Target, an ImmA/IrrE family metallo-endopeptidase from Corynebacterium (possibly just one domain): MLTIDNLEDLAISLGVTLCTHVGGKKGLWNTPRRAISIRRGLHPVAHLCTLAHEVGHAALGHDSAAVGWWRAKQELAANRWAARQLITIEEYAAAERVHPSLSGVAHELGVTVFMVEAWQEMYQSGTYARFLMDA

Starting binder, a 113-residue nanobody: QVQLQESGGGLVQAGGSLRLSCAASGNTSSIDILGWYRQAPGKEREFVAAIFRGGFAFYADSVKGRFTISRDNAKNTVYLQMNSLKPEDTAVYYCASNKGRYWGQGTQVTVSS

Folding the sequences together gives this model.
Amino acid sequence: MLTIDNLEDLAISLGVTLCTHVGGKKGLWNTPRRAISIRRGLHPVAHLCTLAHEVGHAALGHDSAAVGWWRAKQELAANRWAARQLITIEEYAAAERVHPSLSGVAHELGVTVFMVEAWQEMYQSGTYARFLMDA
Amino acid sequence: QVQLQESGGGLVQAGGSLRLSCAASGNTSSIDILGWYRQAPGKEREFVAAIFRGGFAFYADSVKGRFTISRDNAKNTVYLQMNSLKPEDTAVYYCASNKGRYWGQGTQVTVSS
């Protein structure tokens, strides 16, 4: 599993500036400035997942000015990128064997329930389903 | 080592149903995912459905809504309930573990129009 420090190192390697803000959205990606900002005061798990999502925008070359369907596609891709970074198939399998609920799985994995759902939805799409059998 | 044995294949009319079983035996503790592939004559083998030990299931788009995979961990058996069968579902169905490590011998499913 990646840590906040590992994700920050990755962001820096991509030429991204890291900062923080008060209030508003949990995380922001600004394409012209190549900057990620994370809201202060987030619970550590929310911070980790939010940072992974924003690094996903940077890693995938997303445009922060995108709107409509283009924005929605970028958000889906960033969610999937974050889920792949934070949750391995092996870690998921181990947690899912012993936890009957998504909240229990998320707690064991150290991620948000939303992140576990994004991970599951990614693999339940037809594009990714066969890759679970490769693990 | 693990052995996978399929059963439940056969001939059925279009619109009908079949239930396939895959019994796993041997050192099964290392297998996280069991599932099904199928291969029709002259075509490449394709993924159908698979299920994690804890019950999370996933499917190929071509079978979603028609096929349901389930498992009985006490029996080390995975089931594929196939409903609303079409001639296009005709194939040899293979049970497989993740990483392609273990495969069954296959069971024939034939759907007549």

The site is mostly helical, taking in target residues from I89 to R97 and from W119 to the C-terminal A135. Nanobody numbering here is simply sequential. In the starting design, CDR2 lies across the target's I89, Y92, A93, E96 and Q124, while CDR1, CDR3 and the framework residues Y37 and F47 meet its C-terminal end. All the structures are models, and every binding outcome is a prediction drawn from them, with nothing measured.

## Mutant 1: R53->Y

Incorporating R53->Y is predicted to boost affinity over the starting design. The binder's R53, in CDR2, rests against the target's R97, putting positive charges side by side. Tyrosine keeps the contact without the charge, and the binder's I31 gains a backbone hydrogen bond to R97. Repulsion has probably given way to a favorable pairing, since aromatic rings sit well against arginine. This becomes the best design so far.

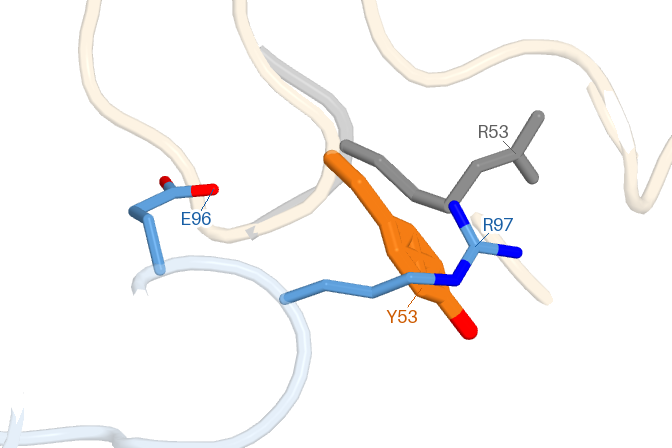
R53->Y beside the target's E96 and R97, with the old side chain in gray, the new one in orange and target residues in blue. The close-ups each come from a single predicted structure, whose polar contacts are dashed; the text counts only contacts that most of the models share.

## Mutant 2: A57->D and N98->Q

The variant with A57->D and N98->Q is predicted to bind more tightly than the best design so far. In CDR2, A57 only grazes the target's Q124, whereas D57 makes a backbone hydrogen bond to it. In CDR3, N98 has no consistent contact and Q98 just reaches the target's L132. Meanwhile the binder's F52 loses contact with the target's W119. The hydrogen bond is a plausible source of the gain, but neither mutation is tested alone. Both are carried forward.

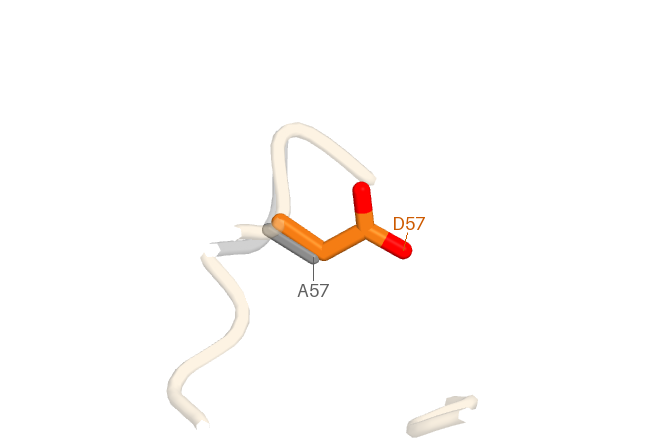
A57->D, with no target residue close enough to be drawn.

## Mutant 3: G35->R

The G35->R mutation severely compromises predicted affinity. G35, in CDR1, lightly touches the target's L132. Arginine reaches the target's M133 and hydrogen bonds to the backbone of A135, and the binder's I33, F47 and F56 gain contacts too, so the contacts alone don't explain the drop. Perhaps a long, charged side chain is costly to fit where glycine takes no room. G35 stays.

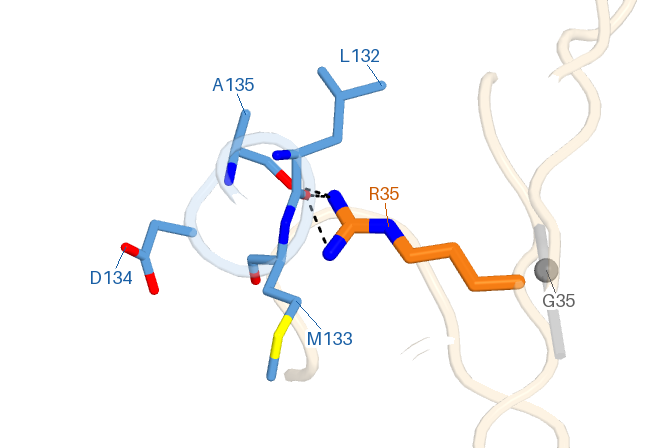
G35->R with the target's L132, M133, D134 and A135.

## Mutant 4: L34->N

Consider L34->N, which is expected to make binding much worse. This CDR1 leucine only brushes the target's L132, and asparagine has no lasting contact, a small difference for so large an effect. In nanobodies this side chain usually points into the core, so a polar replacement may unsettle the support under the loops. Leucine is kept.

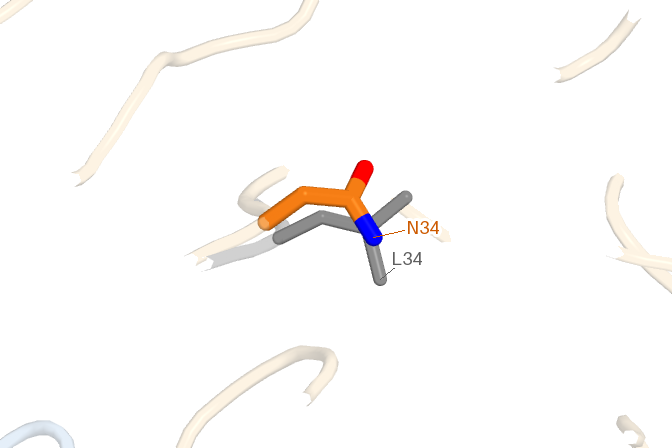
L34->N, with no target residue near enough to appear.

## Mutant 5: A50->W

The thing to know about A50->W is that it greatly weakens the modeled interaction. A50, at the base of CDR2, sits against the target's F131, while tryptophan meets L132 instead. The contact is hydrophobic either way, so size is the likelier problem: the big ring may keep the target's C-terminal end from settling against the binder. The mutation is dropped.

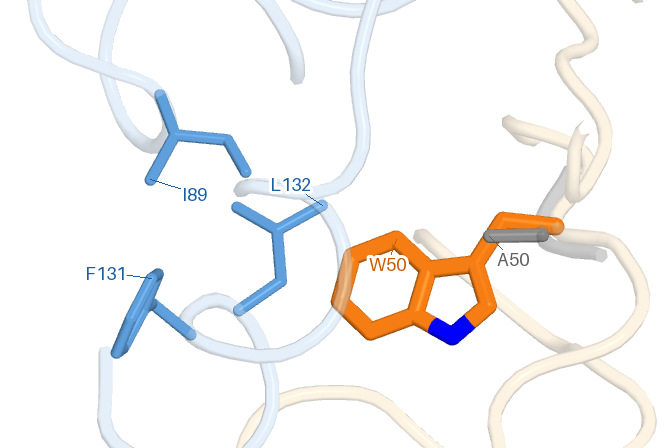
A50->W with the target's I89, F131 and L132.

## Mutant 6: Y53->N

In predicted binding, the Y53->N variant underperforms the best design so far. The CDR2 tyrosine lies against the target's R97, but the shorter asparagine only skims E96 and R97. Both residues are neutral, which suggests that tyrosine does more than remove the original arginine's charge. Its broad ring seems useful in itself, and it stays.

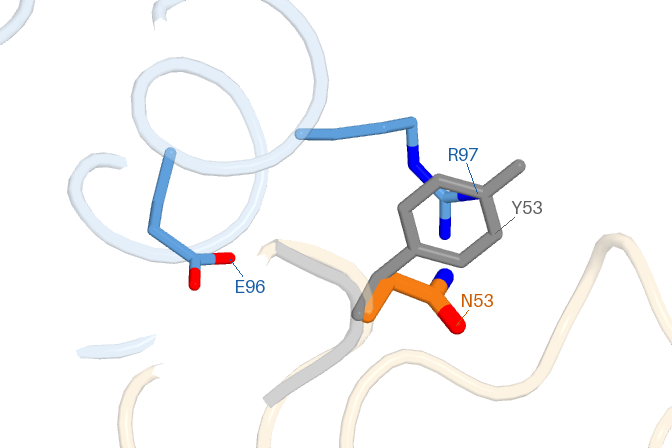
Y53->N with the target's E96 and R97.

## Mutant 7: F58->V

Incorporating F58->V should raise affinity, according to the prediction. In the best design so far, this CDR2 phenylalanine contacts the target's Y123, Q124 and F131. Valine keeps Y123 and Q124 and trades F131 for A129 and L132. The binder's I33 and F47 also gain contact with the target's M133, and F47 with R130. A smaller hydrophobic side chain apparently lets this end of the target fit more snugly. This is the new best design so far.

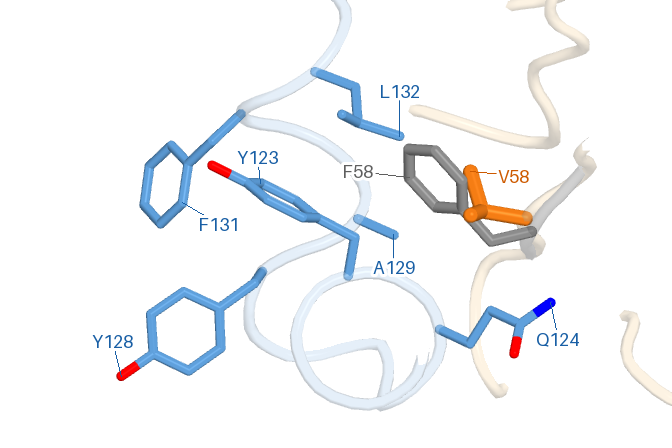
F58->V with the target's Y123, Q124, Y128, A129, F131 and L132.

## Mutant 8: V58->H and Q98->F

The variant carrying V58->H and Q98->F is predicted to bind far less tightly than the best design so far. Histidine keeps valine's contacts with the target's Y123, Q124 and A129 but loses L132. In CDR3, Q98 merely brushes the target's L132 and M133, while phenylalanine presses against I89, E90 and L132.

The neighbors shift as well. The binder's I33 swaps the target's M133 for A93, F52 swaps L132 for Y123, and F47 loses R130. The added bulk may undo the fit seen with valine, though the blame can't be assigned to either mutation. Neither is kept.

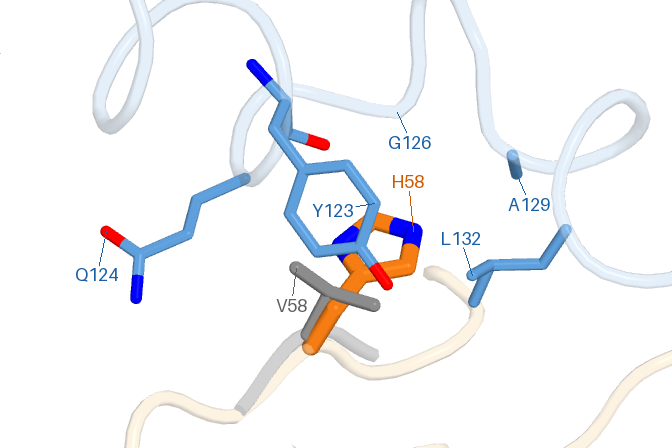
V58->H with the target's Y123, Q124, G126, A129 and L132.

## Mutant 9: S97->W and K99->N

Together, the CDR3 mutations S97->W and K99->N reduce predicted affinity. Tryptophan, for all its size, only grazes the target's M133, just as serine does. K99 touches the target's A135 and makes a backbone-to-backbone hydrogen bond with M133, while N99 keeps only the A135 contact. Losing that bond may matter, but either mutation could have moved the backbone. Both are discarded.

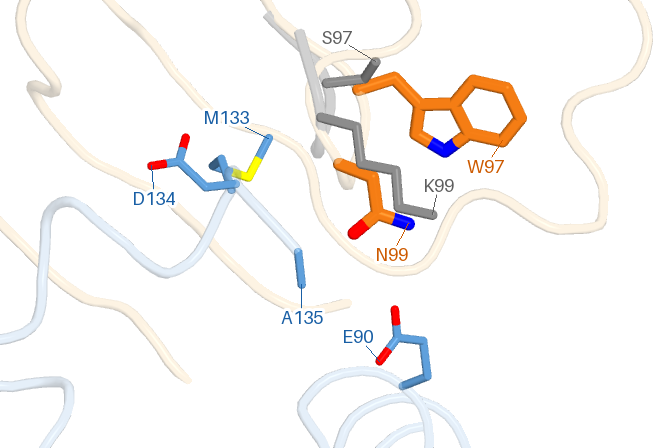
S97->W and K99->N with the target's E90, M133, D134 and A135.

## Mutant 10: F56->D

Consider F56->D, which makes predicted binding far worse. F56, in CDR2, nestles among the target's Y92, W119, Q120 and Q124, and its backbone hydrogen bonds to E96. With aspartate, the model finds no reliable binding pose, so there are no new contacts to compare. A short, charged side chain is presumably a poor substitute for a ring in this partly aromatic patch, especially near the acidic E96. F56 stays.

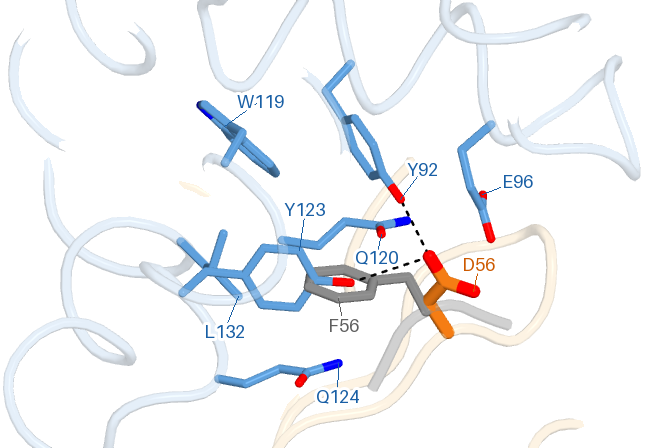
F56->D with the target's Y92, E96, W119, Q120, Y123, Q124 and L132.

## Mutant 11: F52->V

The thing to know about F52->V is that it sharply weakens the predicted interaction. This CDR2 phenylalanine covers the target's I89, Y92, A93 and L132, bridging both stretches of the site. The valine mutant has no trustworthy pose. Valine is still hydrophobic, but it is probably too short to span that surface, so the swap that helps at position 58 doesn't transfer. F52 is retained.

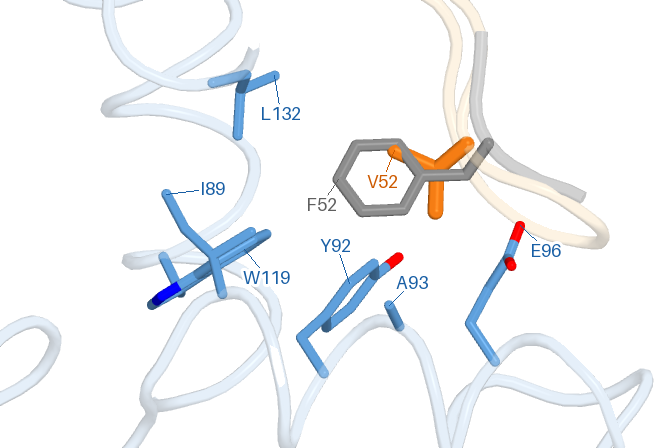
F52->V, laid onto the earlier design's pose, with the target's I89, Y92, A93, E96, W119 and L132.

## Mutant 12: G35->V

The G35->V variant's predicted binding falls short of the best design so far. The CDR1 glycine now lightly touches the target's M133, and valine makes no stable contact. The binder's I33 and A50 lose M133 and F47 loses R130, although K99 picks up the target's E90. Even a modest, uncharged side chain seems to disturb the fit around M133. Glycine stays.

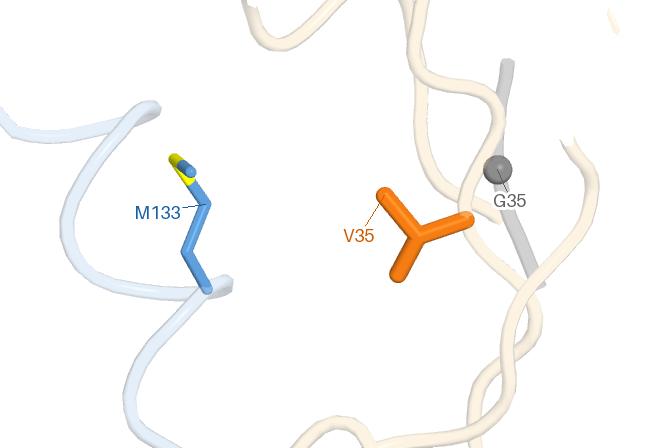
G35->V beside the target's M133.

## Mutant 13: G55->L and K99->R

Incorporating G55->L and K99->R is expected to reduce affinity. In CDR2, leucine keeps glycine's backbone hydrogen bond to the target's E96 and adds contact with E96, P100, S101 and L102. In CDR3, arginine reproduces lysine's contacts with the target's M133 and A135. The binder's Y53 gains hydrogen bonds to E96 and R97, but I31 loses its bond to R97 and V58 loses the target's Y123.

These contacts don't clearly explain the result. Leucine may strain a turn suited to glycine, but its effect can't be separated from arginine's. Neither is carried forward.

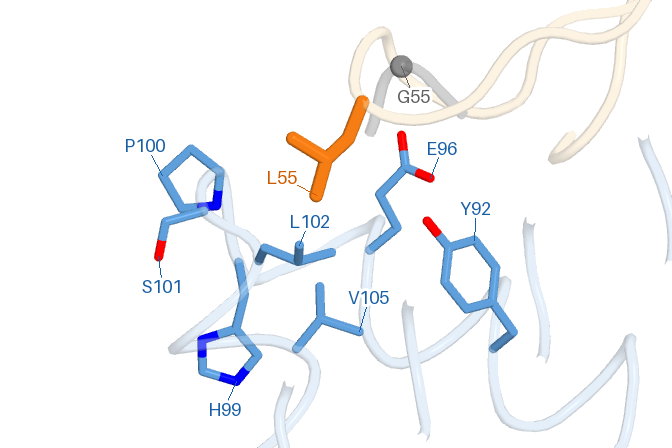
G55->L, with the old binder laid onto the new pose, near the target's Y92, E96, H99, P100, S101, L102 and V105.

## Mutant 14: S29->E and G35->Y

The CDR1 variant with S29->E and G35->Y is modeled as binding less tightly than the best design so far. S29 only skims the target's R97, while glutamate makes a backbone hydrogen bond to it. Tyrosine turns glycine's light touch on the target's M133 into fuller contact with L132 and M133, plus a hydrogen bond to the L132 backbone.

The binder's W103 also reaches M133, but I33, F47 and A50 all lose it. That suggests tyrosine displaces M133, in keeping with the other losses at position 35, although E29 could contribute. Both mutations are dropped.

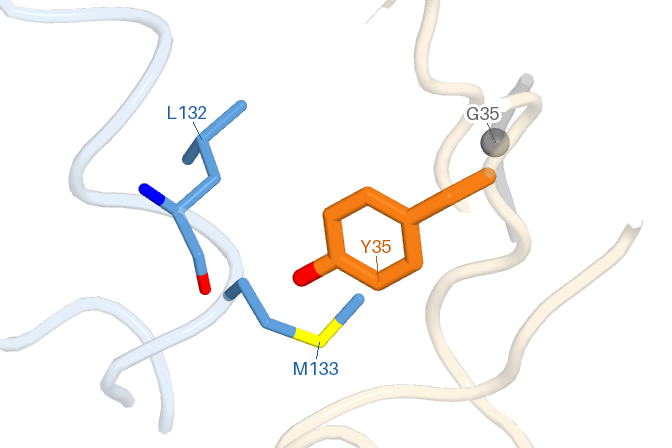
G35->Y with the target's L132 and M133.

## Mutant 15: F56->Q

The F56->Q mutation greatly lowers predicted affinity. Glutamine preserves this CDR2 position's backbone hydrogen bond to the target's E96 and forms a hydrogen bond with Q120, and the binder's F52 gains contact with E96. Gone is the ring's packing against Y92, W119, Q120 and Q124. Since neutral glutamine and charged aspartate both do so poorly, the missing hydrophobic ring is the likely common cause. F56 remains.

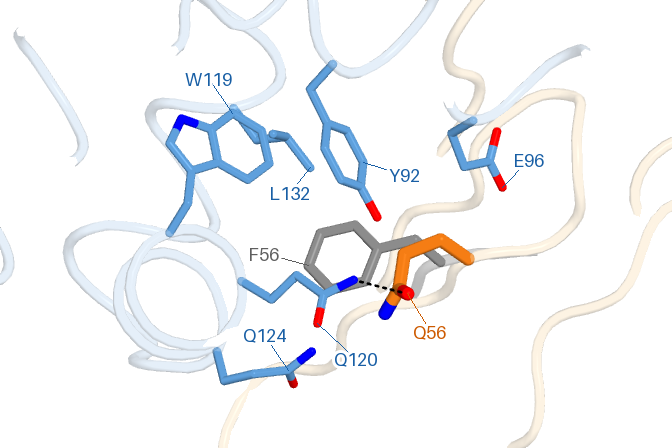
F56->Q with the target's Y92, E96, W119, Q120, Q124 and L132.

## The resulting design

The best design overall is mutant 7, which carries R53->Y, A57->D, F58->V and N98->Q. It is predicted to bind far better than the start, with a confidently modeled interface.

Final sequence: QVQLQESGGGLVQAGGSLRLSCAASGNTSSIDILGWYRQAPGKEREFVAAIFYGGFDVYADSVKGRFTISRDNAKNTVYLQMNSLKPEDTAVYYCASQKGRYWGQGTQVTVSS

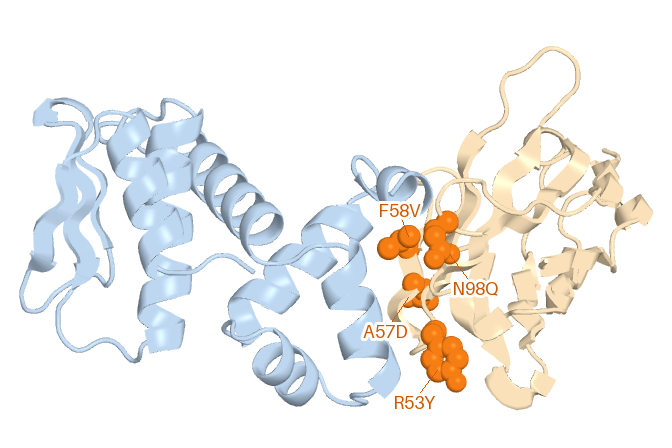
The whole final complex, with the target in pale blue, the binder in pale orange and the side chains that differ from the start as orange spheres.

## What this target wants

The predictions favor an interface carried by CDR2. Keep large hydrophobic rings at F52, over the target's I89, Y92, A93 and L132, and at F56, against Y92 and W119. Facing the target's R97, position 53 does better with tyrosine than with arginine or asparagine, while position 58 prefers compact valine to phenylalanine. Preserve the backbone hydrogen bonds from the binder's G54, G55 and F56 to the target's E96, from D57 to Q124, and from K99 to M133. D57 and Q98 are supported only as a pair.

Around the target's L132 and M133, the models favor leaving room. Small G35 and A50 appear to let the binder's I33, Y37 and F47 gather around M133, and L34 is best left hydrophobic. Avoid bulk at 35 and 50, polar replacements at 34 and 56, a short side chain at 52 and positive charge at 53. Be wary of extra contacts that displace existing ones, since several mutants here add contacts and still lose predicted affinity.